The target was a class I SAM-dependent methyltransferase.

Target sequence: MPRINNQAFYEKAIKRYGCTARGLNWNSKYSQYLRFEMIHDLVGDALSSSKIVDAGCGFGDLYFFLKQRGSLPRCYVGYDLVDEAVFVAHKRTKQRIVKCDILNDVLEDADFYIASGSMNILNRFETFLFIRRCFEASRKGFVFNLLKGEDKEGHFNYFLPHEIEAYVNEFAYDVKIKDDYMEGDFTVLLLKEATE

Starting minibinder sequence: GLTRYERALKFLEFLALEADRHGYLKNFFKFVDLYMKIANKGEVSDEDVREIRRLMREFVEAAGLSEEEMYRKFEEYLEAQ

The two are predicted to dock like this:
């Protein structure tokens, strides 16, 4: 299955639901913030003392979500493959944003890697490779979300939580999952060590 | 063409996708793990090639497939890239 640009997906959704503020807010922004809430809840108090990499940071929305919550990490780094995203995220956040292909480039050390909405168009091999690479580069863990379901049609990659658990139990110290906040989505925290 | 290193990694990617498609999750994980080991080294050794073949043989035996079919499908996979 060929890769699909996330930007193209969002443009298609805008055409389908219109460009009204209500339409955009209901489908994309609401879902994005729910995912950020789950990430914030799962990492918890460790976030403020951590260096994080926002893997697939887009326009930097996670940074501003955390800032608004008074939960900024000690160090934020954004990674994205798309030149426009790197430019815009840097201008908006004033943080270090690096053009990076998570699957192929060298990944820097961080306490946590975070990926929200970054893996939905990857194939299954690429998804598990992304997970392994981000987890390996993390000192403490990797938190990410995936689309939940069995649907194999269309442009998106779906998983069931038990598939992820089976894979990650081979190498993660602990796994925490939230799957009750939104239909068709779940969030996973992989840990390298026990948390306090 | 592809270097020996690039071909080895592409073969492991293909084998992982085949194992996943047939529902052989244990084999899938072994292909991913070996992929990561080789990619982290940046090179492929003769020992690595032997391990790839051993893991492929384990998978095809479990799934009731043949090595010849795997090599043929791999060539098709490369052509579709």
């Amino acid at each position: 299955m060929p890769r699909i640009n996330n930007q193209a997906f969002y443009e298609k959704a805008i055409k389908r639901y219109g460009c009204t503020a209500r339409g955009l807010n209901w489908n994309s922004k609401y879902s994005q913030y729910l995912r950020f809430e789950m990430i914030h809840d799962l990492v918890g108090d460790a976030l403020s003392s951590s260096k994080i990499v926002d893997a697939g940071c887009g326009f930097g929305d996670l940074y501003f979500f955390l800032k608004q919550r008074g939960s900024l990490p000690r160090c934020y780094v954004g990674y994205d493959l798309v030149d426009e995203a790197v430019f815009v995220a840097h201008k908006r956040t004033k943080q270090r944003i690096v053009k990076c292909d998570i699957l192929n480039d060298v990944l820097e050390d961080a306490d946590f890697y975070i990926a929200s909405g970054s893996m939905n168009i990857l194939n299954r091999f690429e998804t598990f490779l992304f997970i392994r690479r981000c987890f390996e580069a993390s000192r403490k863990g990797f938190v990410f979300n995936l689309l939940k379901g069995e649907d194999k049609e269309g442009h998106f990659n779906y998983f069931l939580p038990h598939e992820i658990e089976a894979y990650v139990n081979e190498f993660a110290y602990d796994v925490k999952i939230k799957d009750d906040y939104m239909e068709g989505d779940f969030t996973v925290l992989l840990l390298k060590e026990a948390t306090e | 063409g592809l270097t020996r290193y690039e071909r080895a990694l592409k073969f492991l990617e293909f084998l992982a996708l085949e194992a996943d498609r047939h529902g052989y999750l244990k084999n899938f994980f072994k292909f991913v793990d070996l992929y990561m080991k080789i990619a982290n080294k940046g090179e492929v050794s003769d020992e690595d090639v032997r391990e790839i073949r051993r893991l492929m043989r384990e998978f095809v035996e479990a799934a009731g497939l043949s090595e010849e079919e795997m090599y043929r499908k791999f060539e098709e996979y490369l052509e579709a890239q």

Nothing here was measured at the bench: the structures and all changes in binding were computed predictions.

## Mutant 1: E13I+K26Q

In the starting binder, Glu13 on helix 1 lay against target Phe125, while Lys26 on helix 2 made no lasting contact. With E13I+K26Q, the design was predicted to bind more tightly. It became the parent, the best design so far, on which further substitutions were made and against which they were judged.

Ile13 still met target Phe125, and Gln26 grazed target Ala166. The pose shifted: binder Phe28 reached target Arg124, binder Phe29 and Val32 reached target Phe128, and binder Leu17 drew back from Phe125. Isoleucine plausibly suited an aromatic neighbor better than charged glutamate did, but neither substitution could be credited alone.

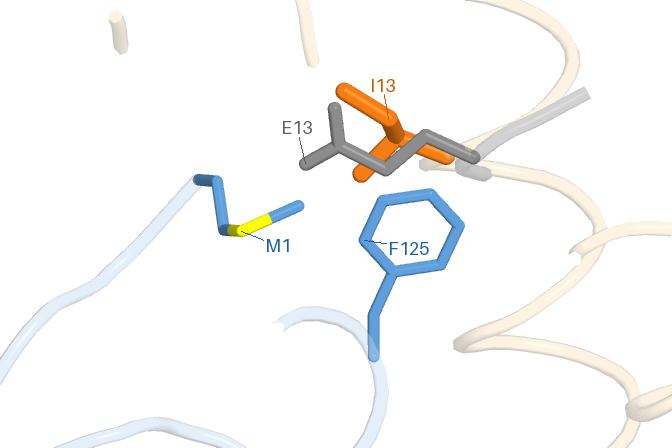
E13I beside target Met1 and Phe125, with the old side chain in gray, the new one in orange and target residues in blue. The close-ups each come from a single predicted structure, whose polar contacts are dashed; the discussion ignores those that don't recur across predictions.

## Mutant 2: Y35S

Binder Tyr35, on helix 2, rested on target Phe125 and Leu129. The Y35S mutant was predicted to bind far more weakly than the parent and was set aside.

Ser35 kept contact with Phe125 but not Leu129, the pose moved, and binder Asp33 came away from target Tyr167. Serine was probably too small and polar to cover the hydrophobic surface under the ring.

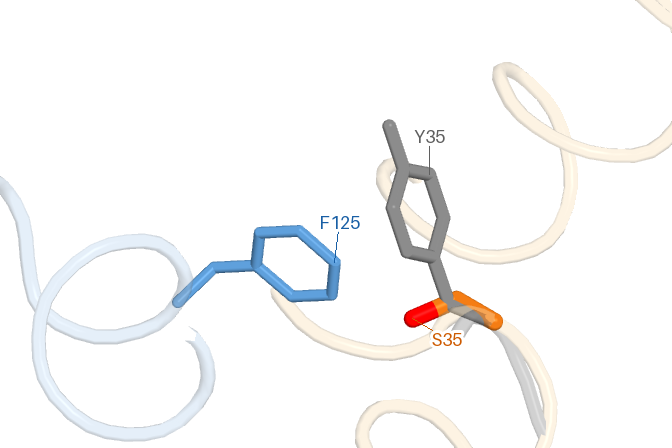
Y35S near target Phe125, with the old binder laid onto the new pose.

## Mutant 3: L17D

L17D put a negative charge on helix 1, where the parent's Leu17 only brushed target Phe125. Binding was predicted to be tighter, and this mutant became the parent.

Asp17 made just glancing contact with target Met1 and Phe125, so the contacts did not explain the gain. A polar side chain may simply have suited the rim of the interface better than leucine.

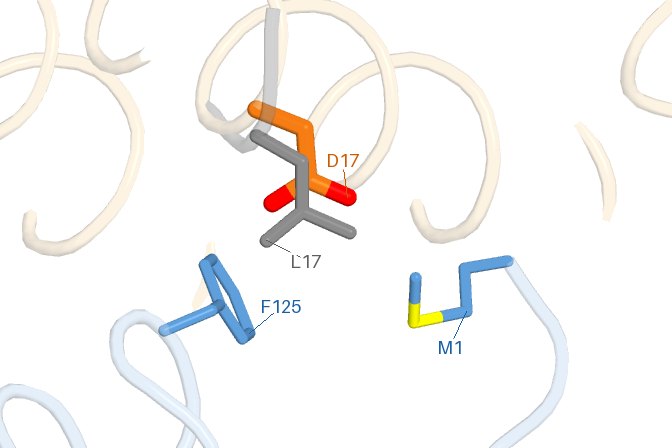
L17D with target Met1 and Phe125.

## Mutant 4: M36F

On helix 2, binder Met36 sat against target Leu129, Arg132, Arg133 and Glu136. M36F gave a design predicted to bind more tightly, and the substitution was carried forward.

Phe36 touched the same residues, which suggested a better fit to the same surface. Arginine and glutamate have nonpolar stems beneath their charged tips, and a broad, rigid ring may have covered these and Leu129 better than flexible methionine.

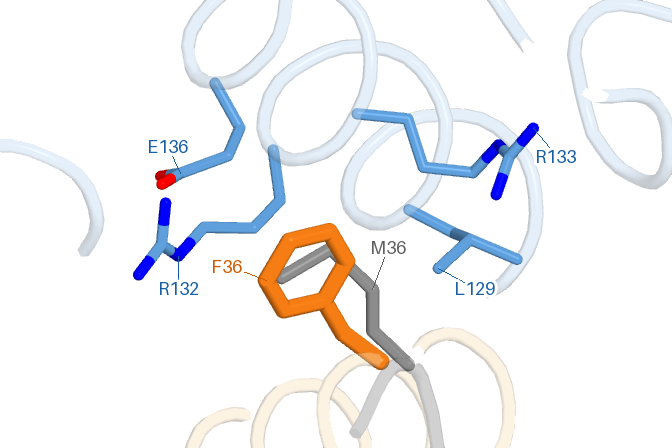
M36F among target Leu129, Arg132, Arg133 and Glu136.

## Mutant 5: F28Q

F28Q replaced a helix 2 ring that contacted target Arg124, Phe125 and Phe128. The mutant was predicted to bind more weakly, so the parent kept Phe28.

Gln28 reached only Phe128. Binder Val32 picked up target Tyr167, but binder Asp33 lost its hydrogen bond and packing there, and binder Asp20 no longer nestled against target Arg124. A polar amide was likely a poor substitute for a ring among the target's phenylalanines.

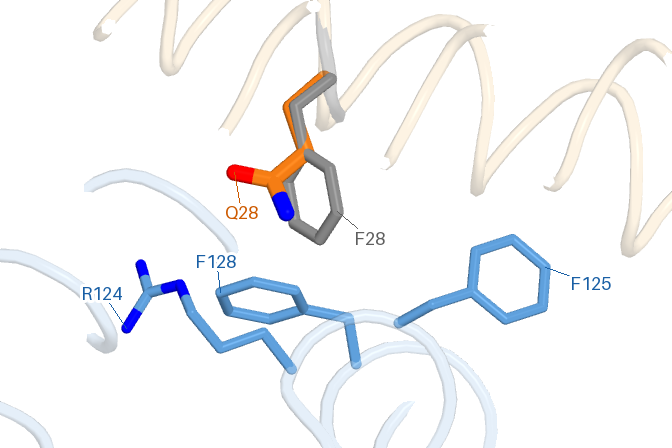
F28Q facing target Arg124, Phe125 and Phe128.

## Mutant 6: A16V

Binder Ala16, on helix 1, touched target Phe125, and A16V enlarged its side chain. The prediction was for much weaker binding, and alanine stayed.

Val16 still met Phe125, but binder Phe28 lost that contact, and binder Asp33 lost its hydrogen bond and packing with target Tyr167. There was probably room for little more than a methyl group, so that extra bulk disturbed the fit of helix 2 as well.

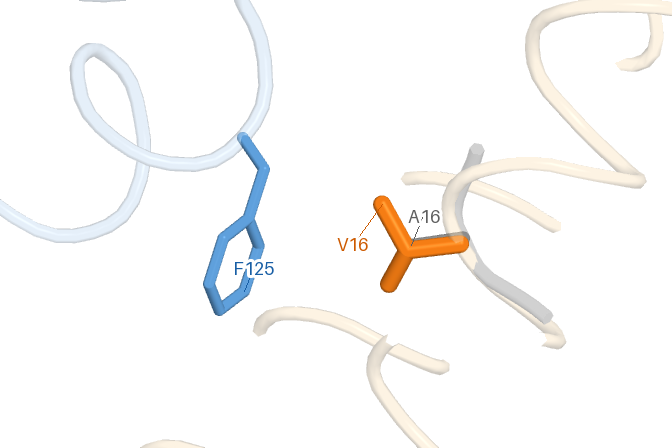
A16V next to target Phe125.

## Mutant 7: Y35I

Y35I exchanged the binder tyrosine lying across target Phe125 and Leu129 for a branched aliphatic residue. This design was predicted to bind more weakly and was not kept.

Ile35 held on to Leu129 alone, and binder Ala16 and Val32 also parted from Phe125. The penalty was smaller than with serine, though on a different parent, suggesting that hydrophobicity helped but could not replace the ring's shape and reach.

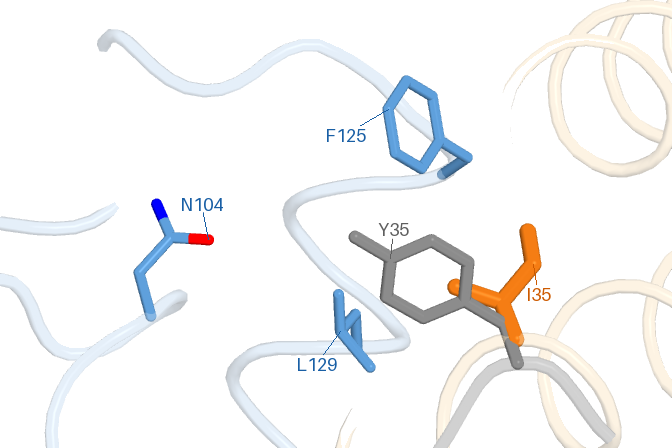
Y35I with target Asn104, Phe125 and Leu129.

## Mutant 8: D20K

Binder Asp20, on helix 1, lay against target Arg124 and formed a salt bridge with it. Reversing the charge with D20K left the binder predicted to bind far more weakly, and the parent stood.

The mutant could not be placed reliably on the target, so no new contacts could be read. Most likely, lysine both removed the salt bridge and set one positive charge against another.

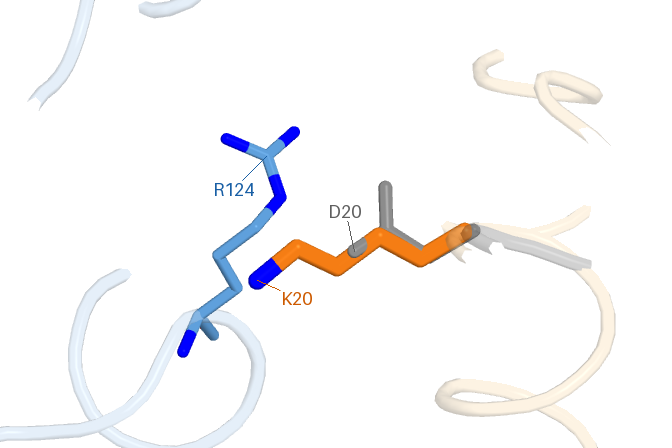
D20K near target Arg124, with the mutant laid onto the parent's pose.

## Mutant 9: Y35F

Y35F removed only the hydroxyl from binder Tyr35, whose partners were target Phe125 and Leu129. Predicted binding was essentially unchanged, and the parent retained tyrosine.

Phe35 preserved the contacts with Phe125 and Leu129. Taken with the serine and isoleucine mutants, this pointed to the aromatic ring as the useful part of the residue, with the hydroxyl adding little.

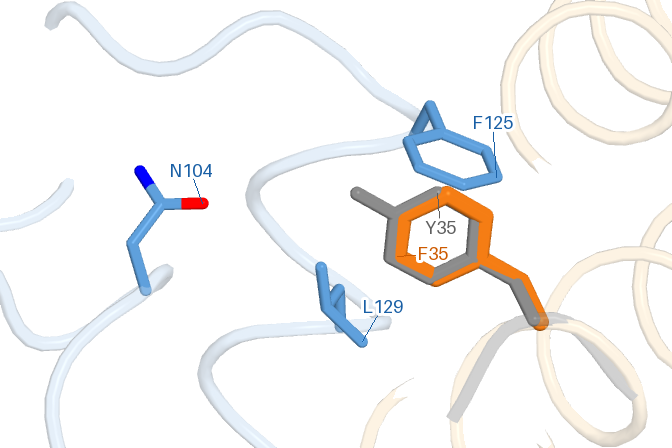
Y35F with target Asn104, Phe125 and Leu129.

## Mutant 10: L25M+F36I

Both substitutions in L25M+F36I fell on helix 2. Binder Leu25 skimmed target Arg124 and Glu163, while binder Phe36 covered target Leu129, Arg132, Arg133 and Glu136. The double mutant was predicted to bind more weakly, and neither change was kept.

Met25 grazed only Arg124, and Ile36 fell short of Arg133 and Glu136. Packing also disappeared between binder Phe28, Val32 and Asp33 and target Arg124, Phe128 and Tyr167, respectively. Isoleucine's shorter reach was a plausible cause, though L25M could have contributed.

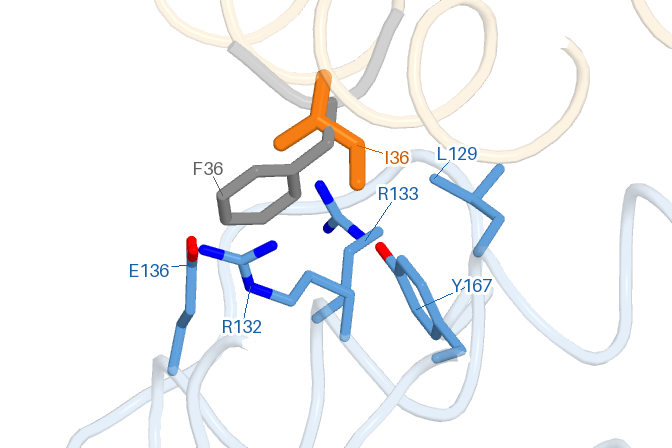
F36I with target Leu129, Arg132, Arg133, Glu136 and Tyr167.

## Mutant 11: D20K+L25V

D20K+L25V altered the binder aspartate paired with target Arg124 and the leucine that lightly touched target Arg124 and Glu163. Far weaker binding was predicted, and the mutant was dropped.

No dependable pose emerged. Because D20K alone had done the same to this parent, the charge reversal was probably sufficient, and little could be learned about Val25.

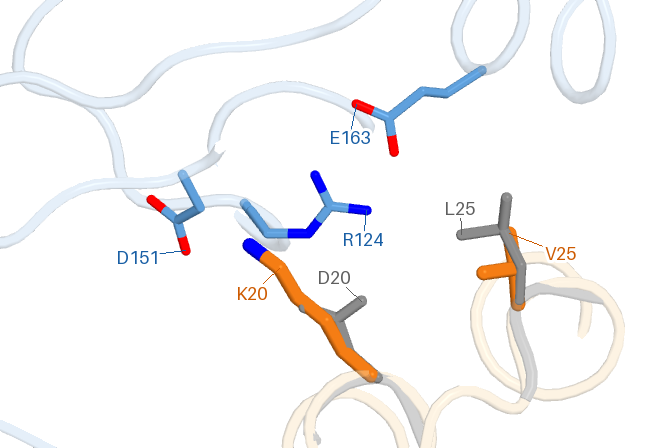
D20K+L25V near target Arg124, Asp151 and Glu163, with the mutant laid onto the parent's pose.

## Mutant 12: A16M

A16M introduced a long, flexible side chain where binder Ala16 met target Phe125. The resulting design was predicted to bind much more weakly and went no further.

Its position on the target was too uncertain to assign contacts. Since branched valine and unbranched methionine both fared badly, size was the likeliest problem, even though both were hydrophobic.

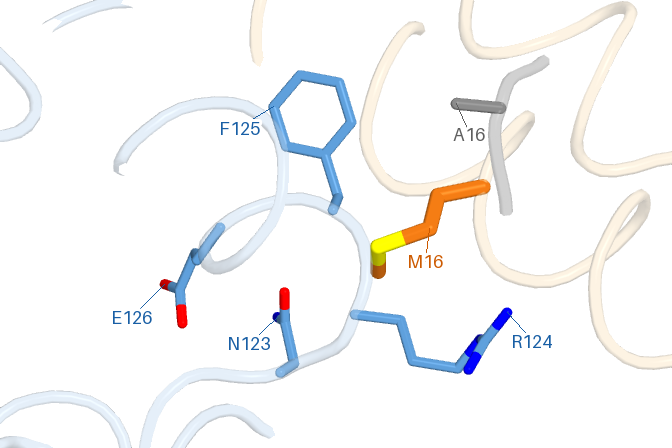
A16M near target Asn123, Arg124, Phe125 and Glu126, with the mutant laid onto the parent's pose.

## Mutant 13: F28A

Binder Phe28 spanned target Arg124, Phe125 and Phe128, and F28A cut it back to a methyl group. This mutant was predicted to bind far more weakly, leaving the parent in place.

The prediction did not settle on a trustworthy pose. Glutamine had at least reached Phe128, whereas alanine presumably left a gap in the middle of the interface. Both size and aromatic character appeared to matter here.

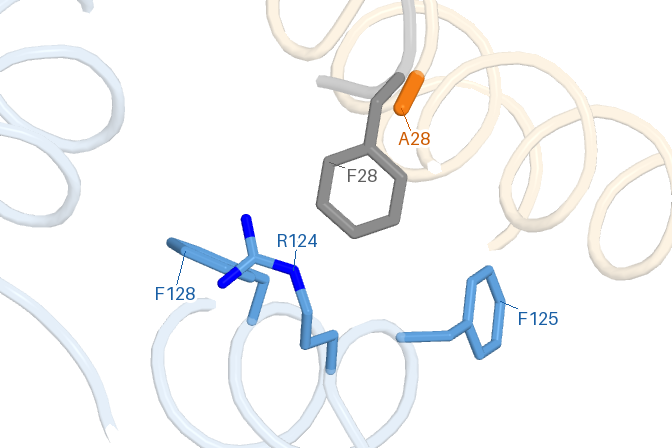
F28A near target Arg124, Phe125 and Phe128, with the mutant laid onto the parent's pose.

## Mutant 14: I13V

I13V trimmed one carbon from binder Ile13, which leaned on target Phe125. The mutant was predicted to bind about as tightly as the parent, which kept isoleucine.

Val13 maintained the contact with Phe125. Either branched hydrophobic residue apparently supplied enough surface at this position.

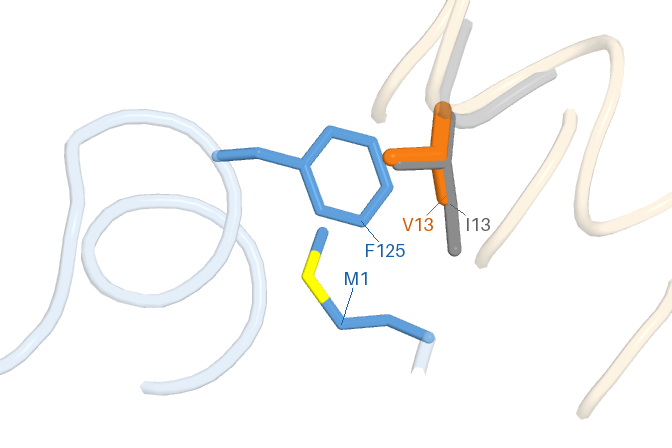
I13V beside target Met1 and Phe125.

## Mutant 15: D17E+F36M

D17E+F36M lengthened binder Asp17, which just reached target Phe125, and restored methionine where binder Phe36 met target Leu129, Arg132, Arg133 and Glu136. Together the substitutions weakened predicted binding, and the parent was unchanged.

Glu17 had no persistent contact, Met36 kept the ring's partners, and binder Asn40 gained a hydrogen bond to target Arg133. Undoing the gain isolated in mutant 4 could account for the result, despite the new bond. The effect of D17E itself remained unknown.

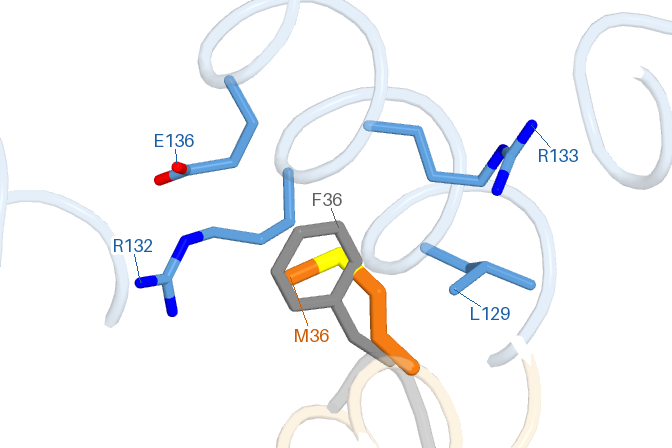
F36M among target Leu129, Arg132, Arg133 and Glu136.

## Mutant 16: D20Q+F36L

D20Q+F36L neutralized the binder's salt-bridge partner for target Arg124 and replaced its ring on target Leu129, Arg132, Arg133 and Glu136. The combination was predicted to bind far more weakly and was not adopted.

Gln20 still lay against Arg124, but without the salt bridge. Leu36 missed Glu136, and binder Asp33 lost its packing with target Tyr167. The missing charge and the reduced coverage may both have mattered, but their shares could not be separated.

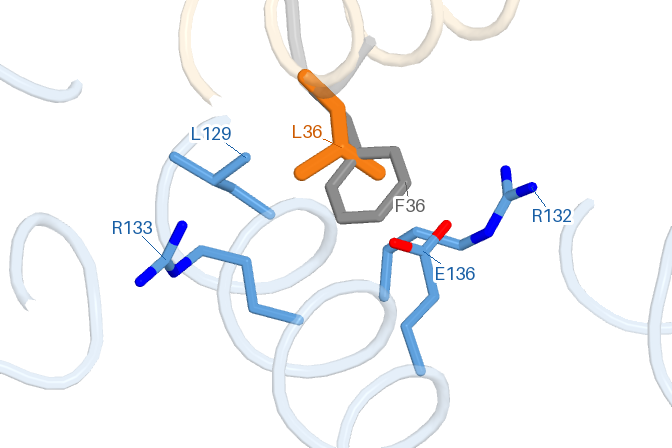
F36L among target Leu129, Arg132, Arg133 and Glu136.

## The final design

The best design was mutant 4, which carried E13I+L17D+K26Q+M36F and was predicted to bind far more tightly than the starting binder, with a confidently modelled interface.

Final sequence: GLTRYERALKFLIFLADEADRHGYLQNFFKFVDLYFKIANKGEVSDEDVREIRRLMREFVEAAGLSEEEMYRKFEEYLEAQ

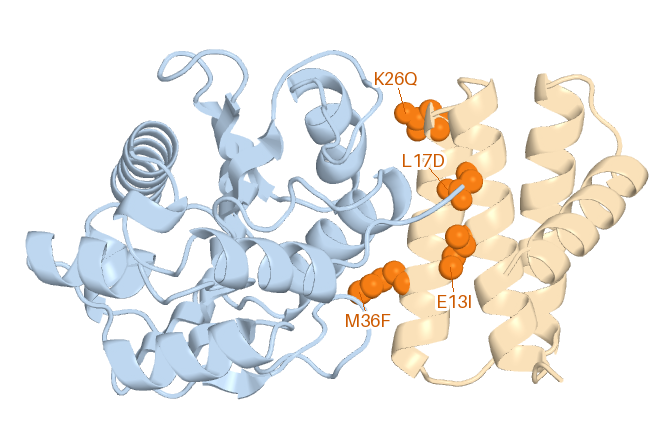
The whole final complex, with the target in pale blue, the binder in pale orange and the side chains changed from the start as orange spheres.

## What the predictions favored

The predictions favored a binder whose helices covered the hydrophobic patch formed by target Phe125, Phe128 and Leu129. Aromatic rings on binder helix 2 did best: phenylalanine at 28, tyrosine or phenylalanine at 35, and phenylalanine at 36, extending over target Arg132, Arg133 and Glu136. On helix 1, the preferred residues were a small alanine at 16 and isoleucine or valine at 13, both against target Phe125, and a negatively charged aspartate at 20, paired with target Arg124. Aspartate also outdid leucine at the peripheral position 17, for unclear reasons.

Binder Phe29 and Val32 added hydrophobic packing, and binder Asp33 formed a salt bridge with target Arg132 and a hydrogen bond with target Tyr167, although these positions were never varied. The changes to avoid, according to the predictions, were extra bulk at binder position 16, a positive charge at 20, and the loss of a ring at 28, 35 or 36.